The target was a plasmid stabilization protein from Reichenbachiella, or possibly one domain of it.

Target sequence: MAYAVEITKAAEEDIRDAYLFYTEQNNGLGHAFEVRLQQAIDSIHTFPFKSQTRFEQTRIIYLKKFPYGVHFRIDKSNSTILIVAVFHTSRDSDLWTTR

Starting nanobody: QVQLVESGGGSVQAGGSLRLSCAASGNISSIYTMGWFRQGPGKEREGVASINLGDGDTYYTDSVKGRFTISQDNAKNTIYLQMNSLKPEDTAMYFCAGFTFPLFRDGKLSREEYWGRGTQVTVSS

A model of the two together, with the target as the first chain:
Amino acid sequence: MAYAVEITKAAEEDIRDAYLFYTEQNNGLGHAFEVRLQQAIDSIHTFPFKSQTRFEQTRIIYLKKFPYGVHFRIDKSNSTILIVAVFHTSRDSDLWTTR
Amino acid sequence: QVQLVESGGGSVQAGGSLRLSCAASGNISSIYTMGWFRQGPGKEREGVASINLGDGDTYYTDSVKGRFTISQDNAKNTIYLQMNSLKPEDTAMYFCAGFTFPLFRDGKLSREEYWGRGTQVTVSS
């Protein structure tokens, strides 16, 4: 239950890139993206085992209203969840292995 | 400080319904998400349902989808869990929880958690 949630620098860069993409269209859209992202992260923290693994040990939860998925892994032995990517749903799945 | 008080637990026959309530008080302006968790005999505590207090979005664990409904009243100080079509495996201590907005600091998630004392739900076959 009390899993620590951590994020890689690569995933932080993914978030920044997505946020900038939407903010350049308008500030309200960047804010809406951020809210939906934080809701997805909260869901991972609250329901870490709800999603099924998609690739090896990586699980994905999708944002509402935005075409992005949060990719994460669960390390039960250390009670740690690691967010490794935040990708647009249209991105090539071969990129998932680079994370 | 935040206090969460659950009510509405009890005993019911399989197929029956119960409605749990959780009243929040104190410095509640920082609470972003509220939810219900449960712990059955010999089991780990698990999330059941949650609701975002700002936009009303809800999440459910798969075993309760279609049977349980989380909601908030207009005052946003109370959440409910309507539990229909109850099964013996729903027997558990049910806890209300509240969480502050999740933030990352130095690559780690930071948020505060507040928990009620729980209310027992028992479903007999």
């Amino acid at each position: 239950m009390a899993y620590a949630v951590e994020i890689t620098k690569a995933a932080e860069e993914d978030i920044r890139d997505a946020y900038l993409f939407y903010t350049e269209q308008n500030n309200g859209l960047g804010h809406a993206f951020e809210v939906r992202l934080q809701q997805a992260i909260d869901s991972i923290h609250t329901f870490p085992f709800k999603s099924q693994t998609r690739f090896e040990q990586t699980r994905i939860i999708y944002l509402k209203k935005f075409p992005y998925g949060v990719h994460f892994r669960i390390d039960k032995s250390n009670s740690t969840i690691l967010i490794v990517a935040v990708f647009h749903t249209s991105r090539d799945s071969d990129l998932w292995t680079t994370r | 400080q935040v206090q969460l008080v659950e009510s509405g637990g009890g005993s019911v026959q399989a197929g029956g319904s119960l409605r749990l309530s959780c009243a929040a008080s104190g410095n509640i302006s920082s609470i972003y998400t509220m939810g219900w968790f449960r712990q059955g005999p010999g089991k780990e505590r698990e999330g059941v349902a949650s609701i975002n207090l700002g936009d009303g979005d809800t999440y459910y664990t798969d075993s309760v989808k279609g049977r349980f409904t989380i909601s908030q009243d207009n005052a946003k100080n109370t959440i409910y869990l309507q539990m229909n079509s109850l099964k013996p495996e729903d027997t558990a201590m049910y806890f209300c929880a509240g969480f502050t907005f999740p933030l990352f600091r130095d690559g780690k998630l930071s948020r505060e958690e507040y928990w009620g004392r729980g209310t027992q739900v028992t479903v007999s076959s």

The starting site covered the helical stretch around target Gln38, Asp42 and His45, the strand from Val5 to Ile7, and nearby loops. Numbering runs sequentially along each chain, not by an antibody scheme. All structures and binding effects are model predictions, and experiments might show otherwise.

With leucine in place of Phe101 and alanine in place of Glu113, both in CDR3, the binder's predicted hold was weaker. Phe101 had rested against target Gln38, while Glu113 only grazed target His45. Losing the ring may have mattered, but no reliable pose emerged to show it.

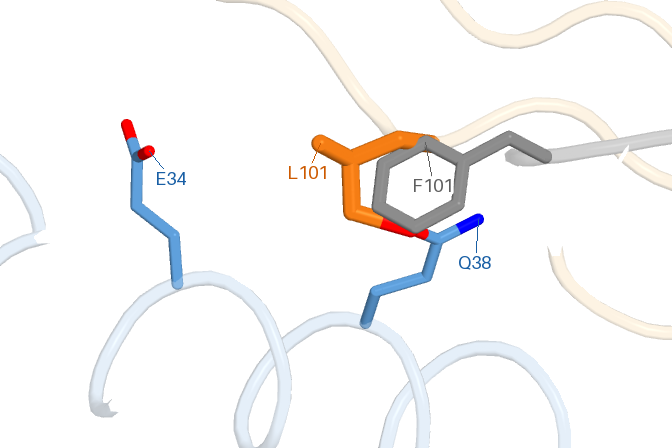
Leucine in place of Phe101 near target Glu34 and Gln38, with old side chains gray, new ones orange and target residues blue. The close-ups each come from a single predicted structure, whose polar contacts are dashed; some don't hold up in repeat predictions, and the text doesn't count them.

Serine in place of Asp57 and asparagine in place of Thr58, in CDR2, amounted to a predicted downgrade. Asp57 had formed salt bridges with target Arg36 and Lys64, which neutral serine cannot make. Thr58 had hardly met the target, and the variant's placement was uncertain.

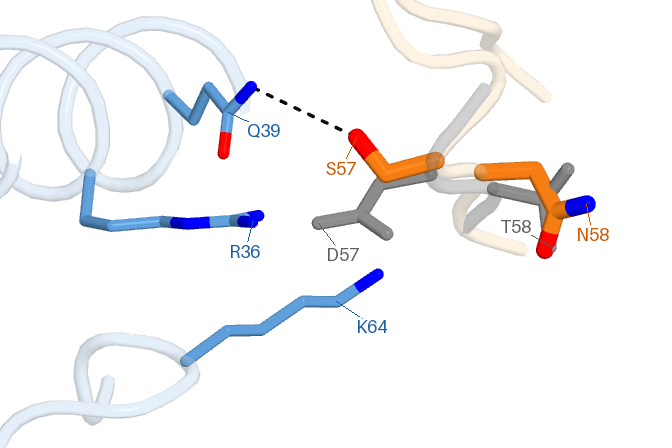
Serine at 57 and asparagine at 58, with target Arg36, Gln39 and Lys64.

Isoleucine in place of Phe101 and lysine in place of Arg111 made the nanobody a poorer predicted binder. Arg111, in CDR3, had paired with target Asp42 and hydrogen-bonded to target His45. Lysine keeps the charge but lacks the flat guanidinium group, and Phe101 again lost its ring. Without a dependable pose, either could have been responsible.

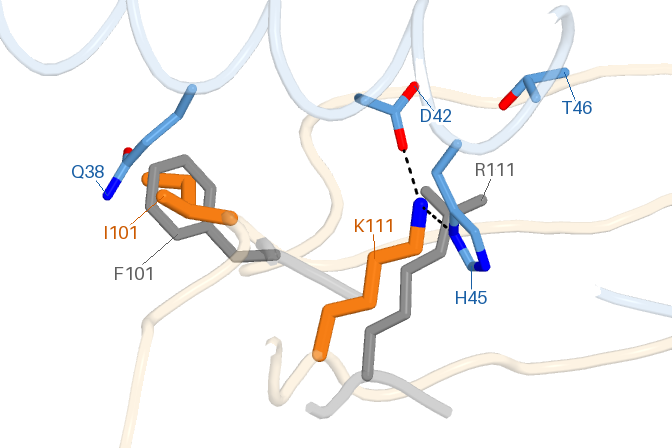
Lysine at 111 and isoleucine at 101, with target Gln38, Asp42, His45 and Thr46.

Introduced together, glycine in place of Ser30, glutamate in place of Asn52 and tyrosine in place of Arg111 were a predicted setback. Ser30, in CDR1, had made no lasting contact, and Asn52, in CDR2, had leaned on target Gln39. Tyrosine removed the charge opposite target Asp42, but the complex was too uncertain to assign a cause.

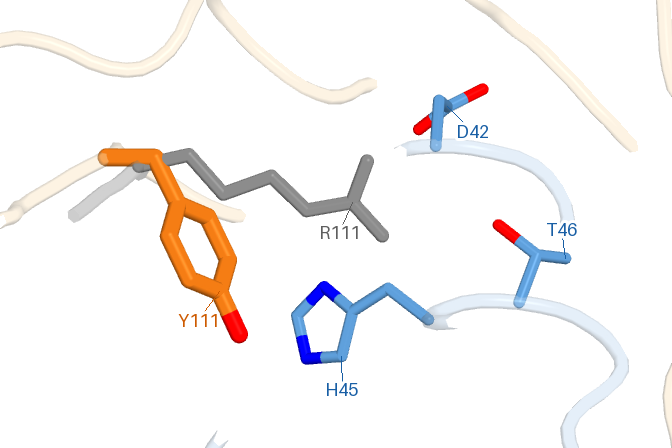
Tyrosine at 111, overlaid on the parent's pose, with target Asp42, His45 and Thr46.

With arginine in place of Tyr32 and glutamine in place of Glu113, the modelled hold was weaker. Tyr32, in CDR1, had only brushed target Val35 and Gln39, and Glu113 was similarly peripheral. Such faint contacts did not explain the result, and no clear pose was found.

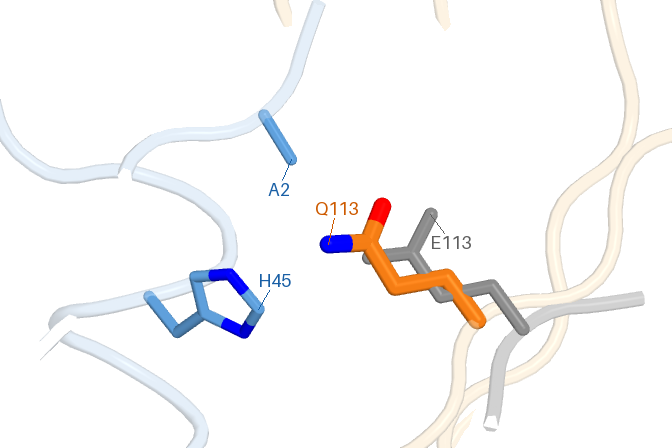
Glutamine at 113, with target Ala2 and His45.

Histidine in place of Asp55 and histidine in place of Gly107 were a downgrade to predicted binding. Asp55, in CDR2, had paired with target Arg36 and hydrogen-bonded to target Gln39. Gly107, in CDR3, had bonded backbone to backbone with target Ile7. Lost charge or a crowded strand could account for the poorly defined complex.

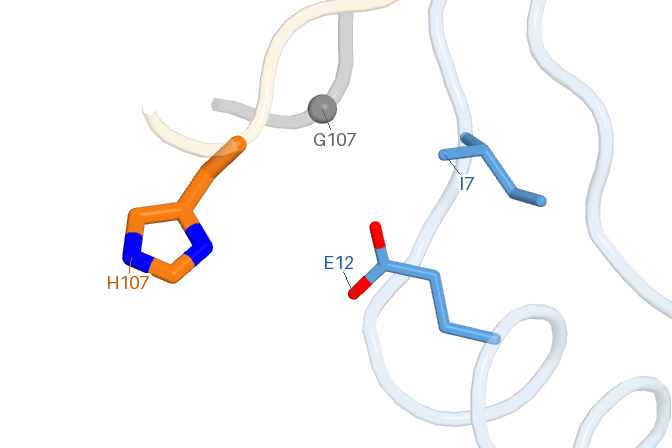
Histidine at 107, overlaid on the parent's pose, with target Ile7 and Glu12.

Arginine in place of Tyr59, tryptophan in place of Phe104 and alanine in place of Gly107 gave a poorer modelled binder, with no trustworthy pose. Tyr59, in CDR2, had covered target Ser43, Phe47 and Lys64, so arginine may have met a like charge. Phe104, in CDR3, had nestled among target Val5, Ile7, Ile41 and Ile83, where extra bulk at 104 or 107 might not fit.

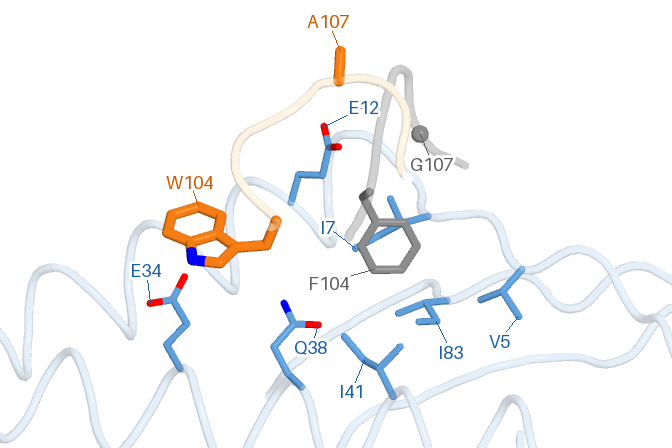
Tryptophan at 104 and alanine at 107, overlaid on the parent's pose, with target Val5, Ile7, Ile41 and neighbors.

Glutamate in place of Asp55 and asparagine in place of Asp57 set predicted binding back. Both aspartates had engaged target Arg36. One acid grew longer and the other lost its charge, perhaps disturbing that pairing, though the variant could not be placed reliably.

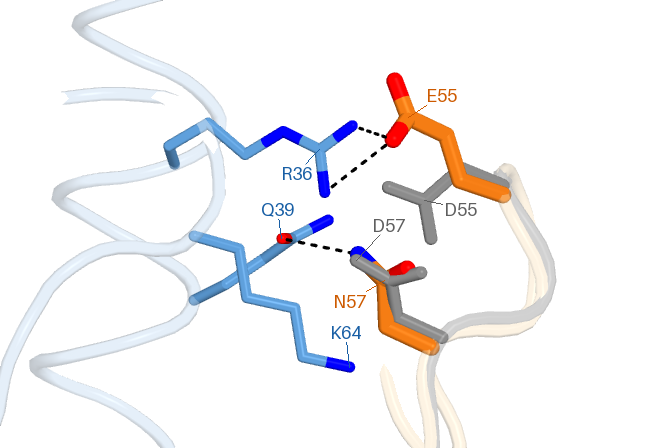
Glutamate at 55 and asparagine at 57, with target Arg36, Gln39 and Lys64.

With glutamate in place of Asn52 and arginine in place of Thr100, the predicted hold was far stronger, and this variant became the parent sequence. Glu52 stayed against target Gln39 and added a salt bridge to target Lys64. The pose shifted: binder Tyr32 settled onto target Val35 and Gln38, while binder Asp57 let go of target Arg36. Position 100, in CDR3, made no persistent contact before or after, so any contribution from it was presumably indirect.

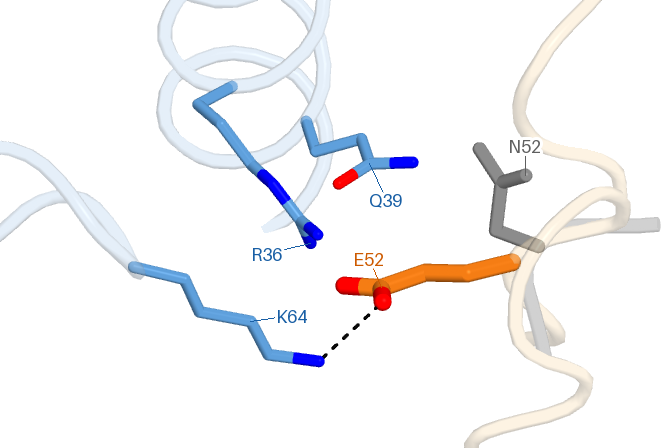
Glutamate at 52, with target Arg36, Gln39 and Lys64.

Methionine in place of Phe99 and proline in place of Glu113 were a large predicted downgrade, leaving no credible pose. Phe99, in CDR3, had lain against target Asp42 and His45. Flexible methionine offers no flat face for that surface, and proline may have distorted the loop's base.

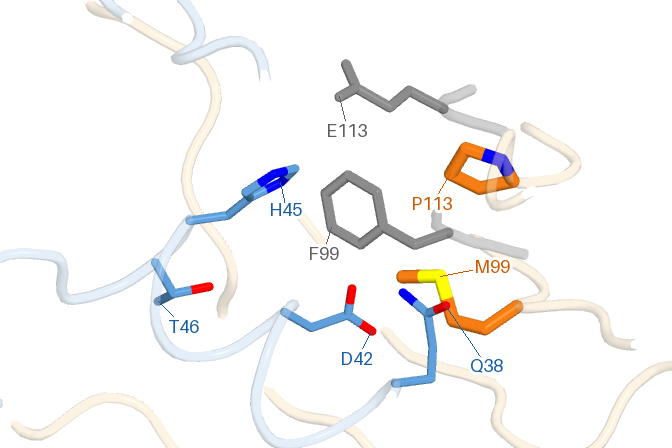
Methionine at 99 and proline at 113, with target Gln38, Asp42, His45 and Thr46.

Serine in place of Thr33 and asparagine in place of Glu52 made a roughly equivalent predicted binder, and the parent sequence was retained. Ser33, in CDR1, preserved the hydrogen bond to target Asp42, though not the packing. Asn52 lost the salt bridge to target Lys64, suggesting that this bridge alone had not driven the earlier gain.

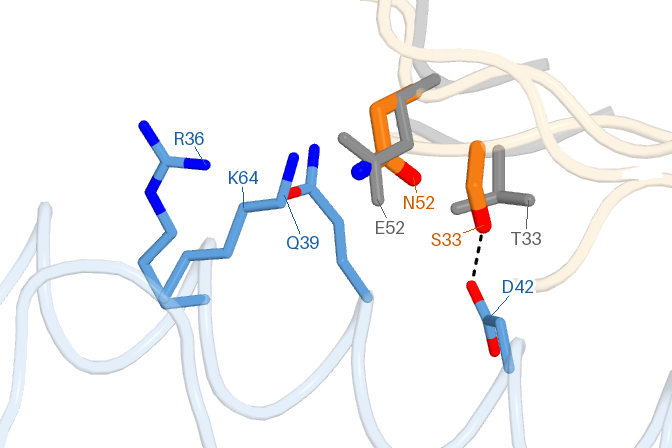
Asparagine at 52 and serine at 33, with target Arg36, Gln39, Asp42 and Lys64.

Introduced into this parent, glycine in place of Ser30, tyrosine in place of Arg111 and alanine in place of Glu113 improved predicted binding, and all were carried forward. Gly30 made a backbone hydrogen bond to target Gln38. Tyr111 traded the salt bridge with target Asp42 for a hydrogen bond and packed against target Val5, Ile41, Asp42 and His45. Ala113 stayed marginal. Gly30 and Tyr111 had fared worse alongside Glu52 when Arg100 and Ala113 were absent, so their value apparently depended on context.

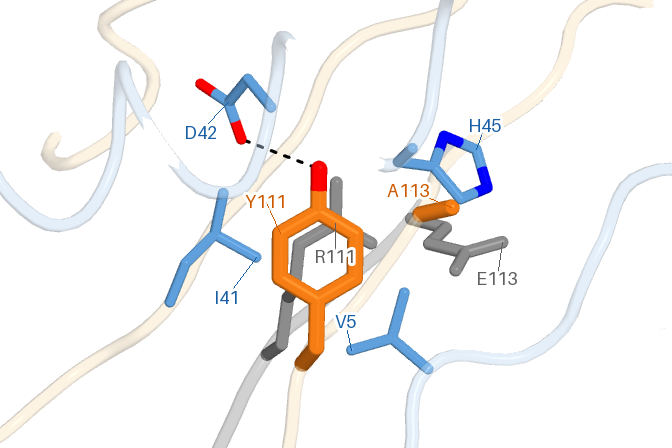
Tyrosine at 111 and alanine at 113, with target Val5, Ile41, Asp42 and His45.

With aspartate in place of Thr33 and methionine in place of Phe99, the computed hold was far weaker and the pose unresolved. Thr33 had hydrogen-bonded to target Asp42, which would probably repel another acid. The ring at 99, lying on target Asp42 and His45, was also lost again.

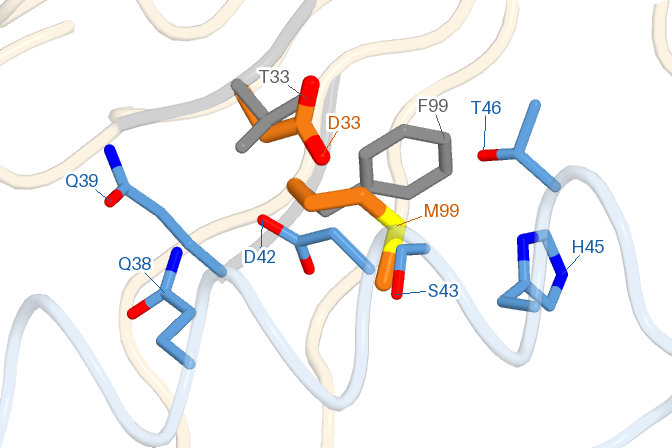
Methionine at 99 and aspartate at 33, overlaid on the parent's pose, with target Gln38, Asp42, His45 and neighbors.

Tyrosine in place of Glu52, threonine in place of Asp57 and tryptophan in place of Tyr111 were a steep predicted downgrade. Both salt-bridge partners of target Lys64 were removed, and a larger ring replaced the phenol that had bonded to target Asp42. No convincing pose remained to separate these effects.

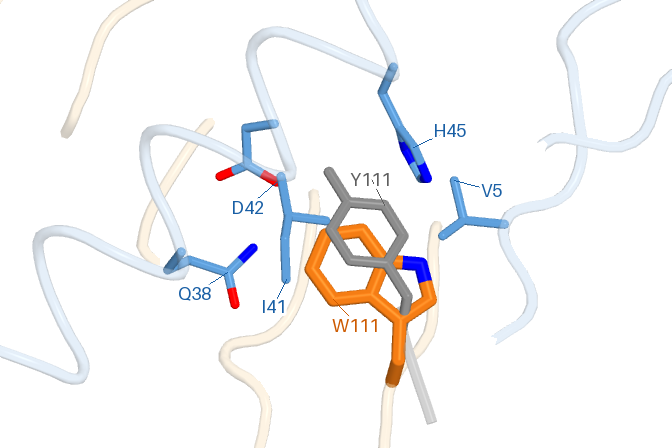
Tryptophan at 111, with target Val5, Gln38, Ile41, Asp42 and His45.

Asparagine in place of Glu52, arginine in place of Lys108 and leucine in place of Tyr111 made a much poorer predicted binder. Leu111 still touched target Val5, Ile41 and His45 but lost target Asp42. Since Asn52 had been tolerated before and CDR3 position 108 was barely engaged, leucine seemed the likeliest cause.

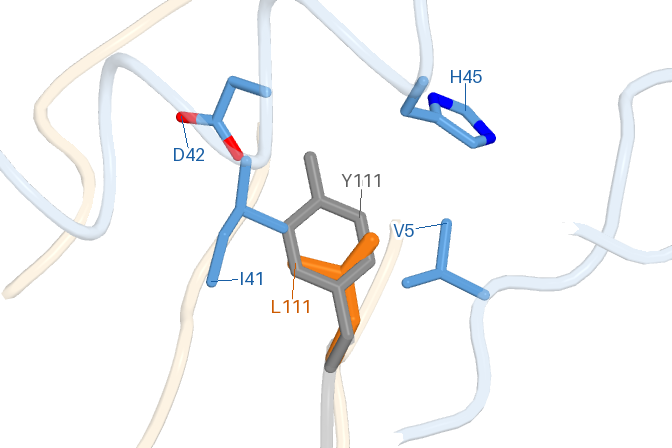
Leucine at 111, with target Val5, Ile41, Asp42 and His45.

Glycine in place of Phe104 and serine in place of Tyr111 were a major setback for predicted binding. Phe104, by then resting on target Tyr19, gave way to a residue with no stable contact. Ser111 touched only target Val5, suggesting that a hydroxyl without the ring's reach was insufficient.

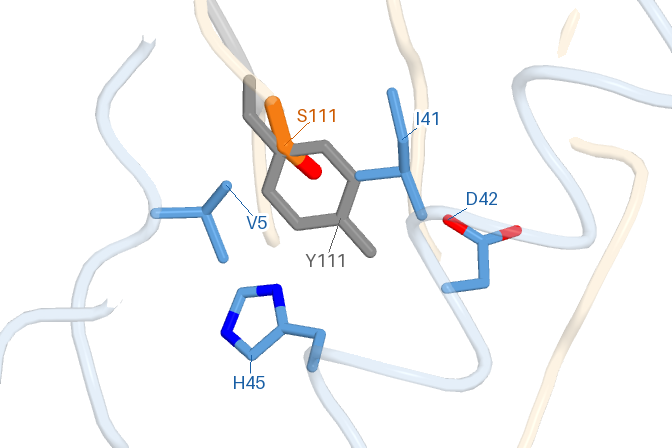
Serine at 111, with target Val5, Ile41, Asp42 and His45.

The best design carried Gly30, Glu52, Arg100, Tyr111 and Ala113. It was predicted to bind far better than the starting nanobody, with a confidently modelled interface.

Final sequence: QVQLVESGGGSVQAGGSLRLSCAASGNISGIYTMGWFRQGPGKEREGVASIELGDGDTYYTDSVKGRFTISQDNAKNTIYLQMNSLKPEDTAMYFCAGFRFPLFRDGKLSYEAYWGRGTQVTVSS

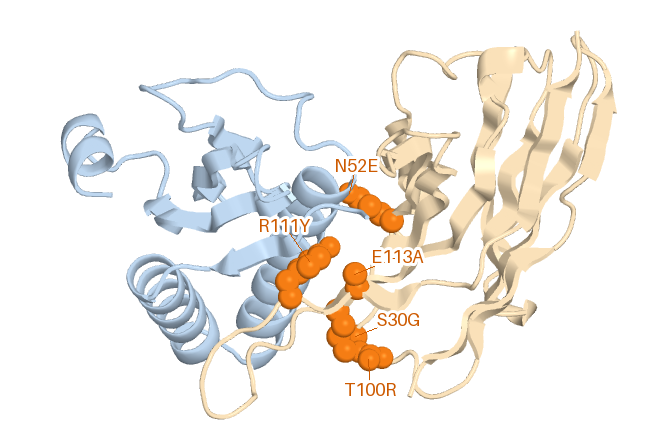
The final complex, with the target pale blue, the binder pale orange and side chains that differ from the start as orange spheres.

Although no substitution was tested alone, the predictions favored a binder centered on target Gln38, Ile41, Asp42 and His45. With Arg100 and Ala113 present, tyrosine suited binder position 111, combining broad packing with a hydrogen bond to target Asp42, while a small hydroxyl side chain at 33 bonded to the same acid. Binder phenylalanines at 99, 101 and 104 covered target His45, Ile41 and Tyr19, respectively, and Leu103 and Leu109 met target Ile15. In CDR2, the models favored aspartates at 55 and 57 facing target Arg36 and Lys64, with glutamate or asparagine at 52. They argued against an acid at 33, loss of the CDR3 aromatic rings, side chains at 107, proline at 113, and replacing Tyr111 with leucine, serine or tryptophan.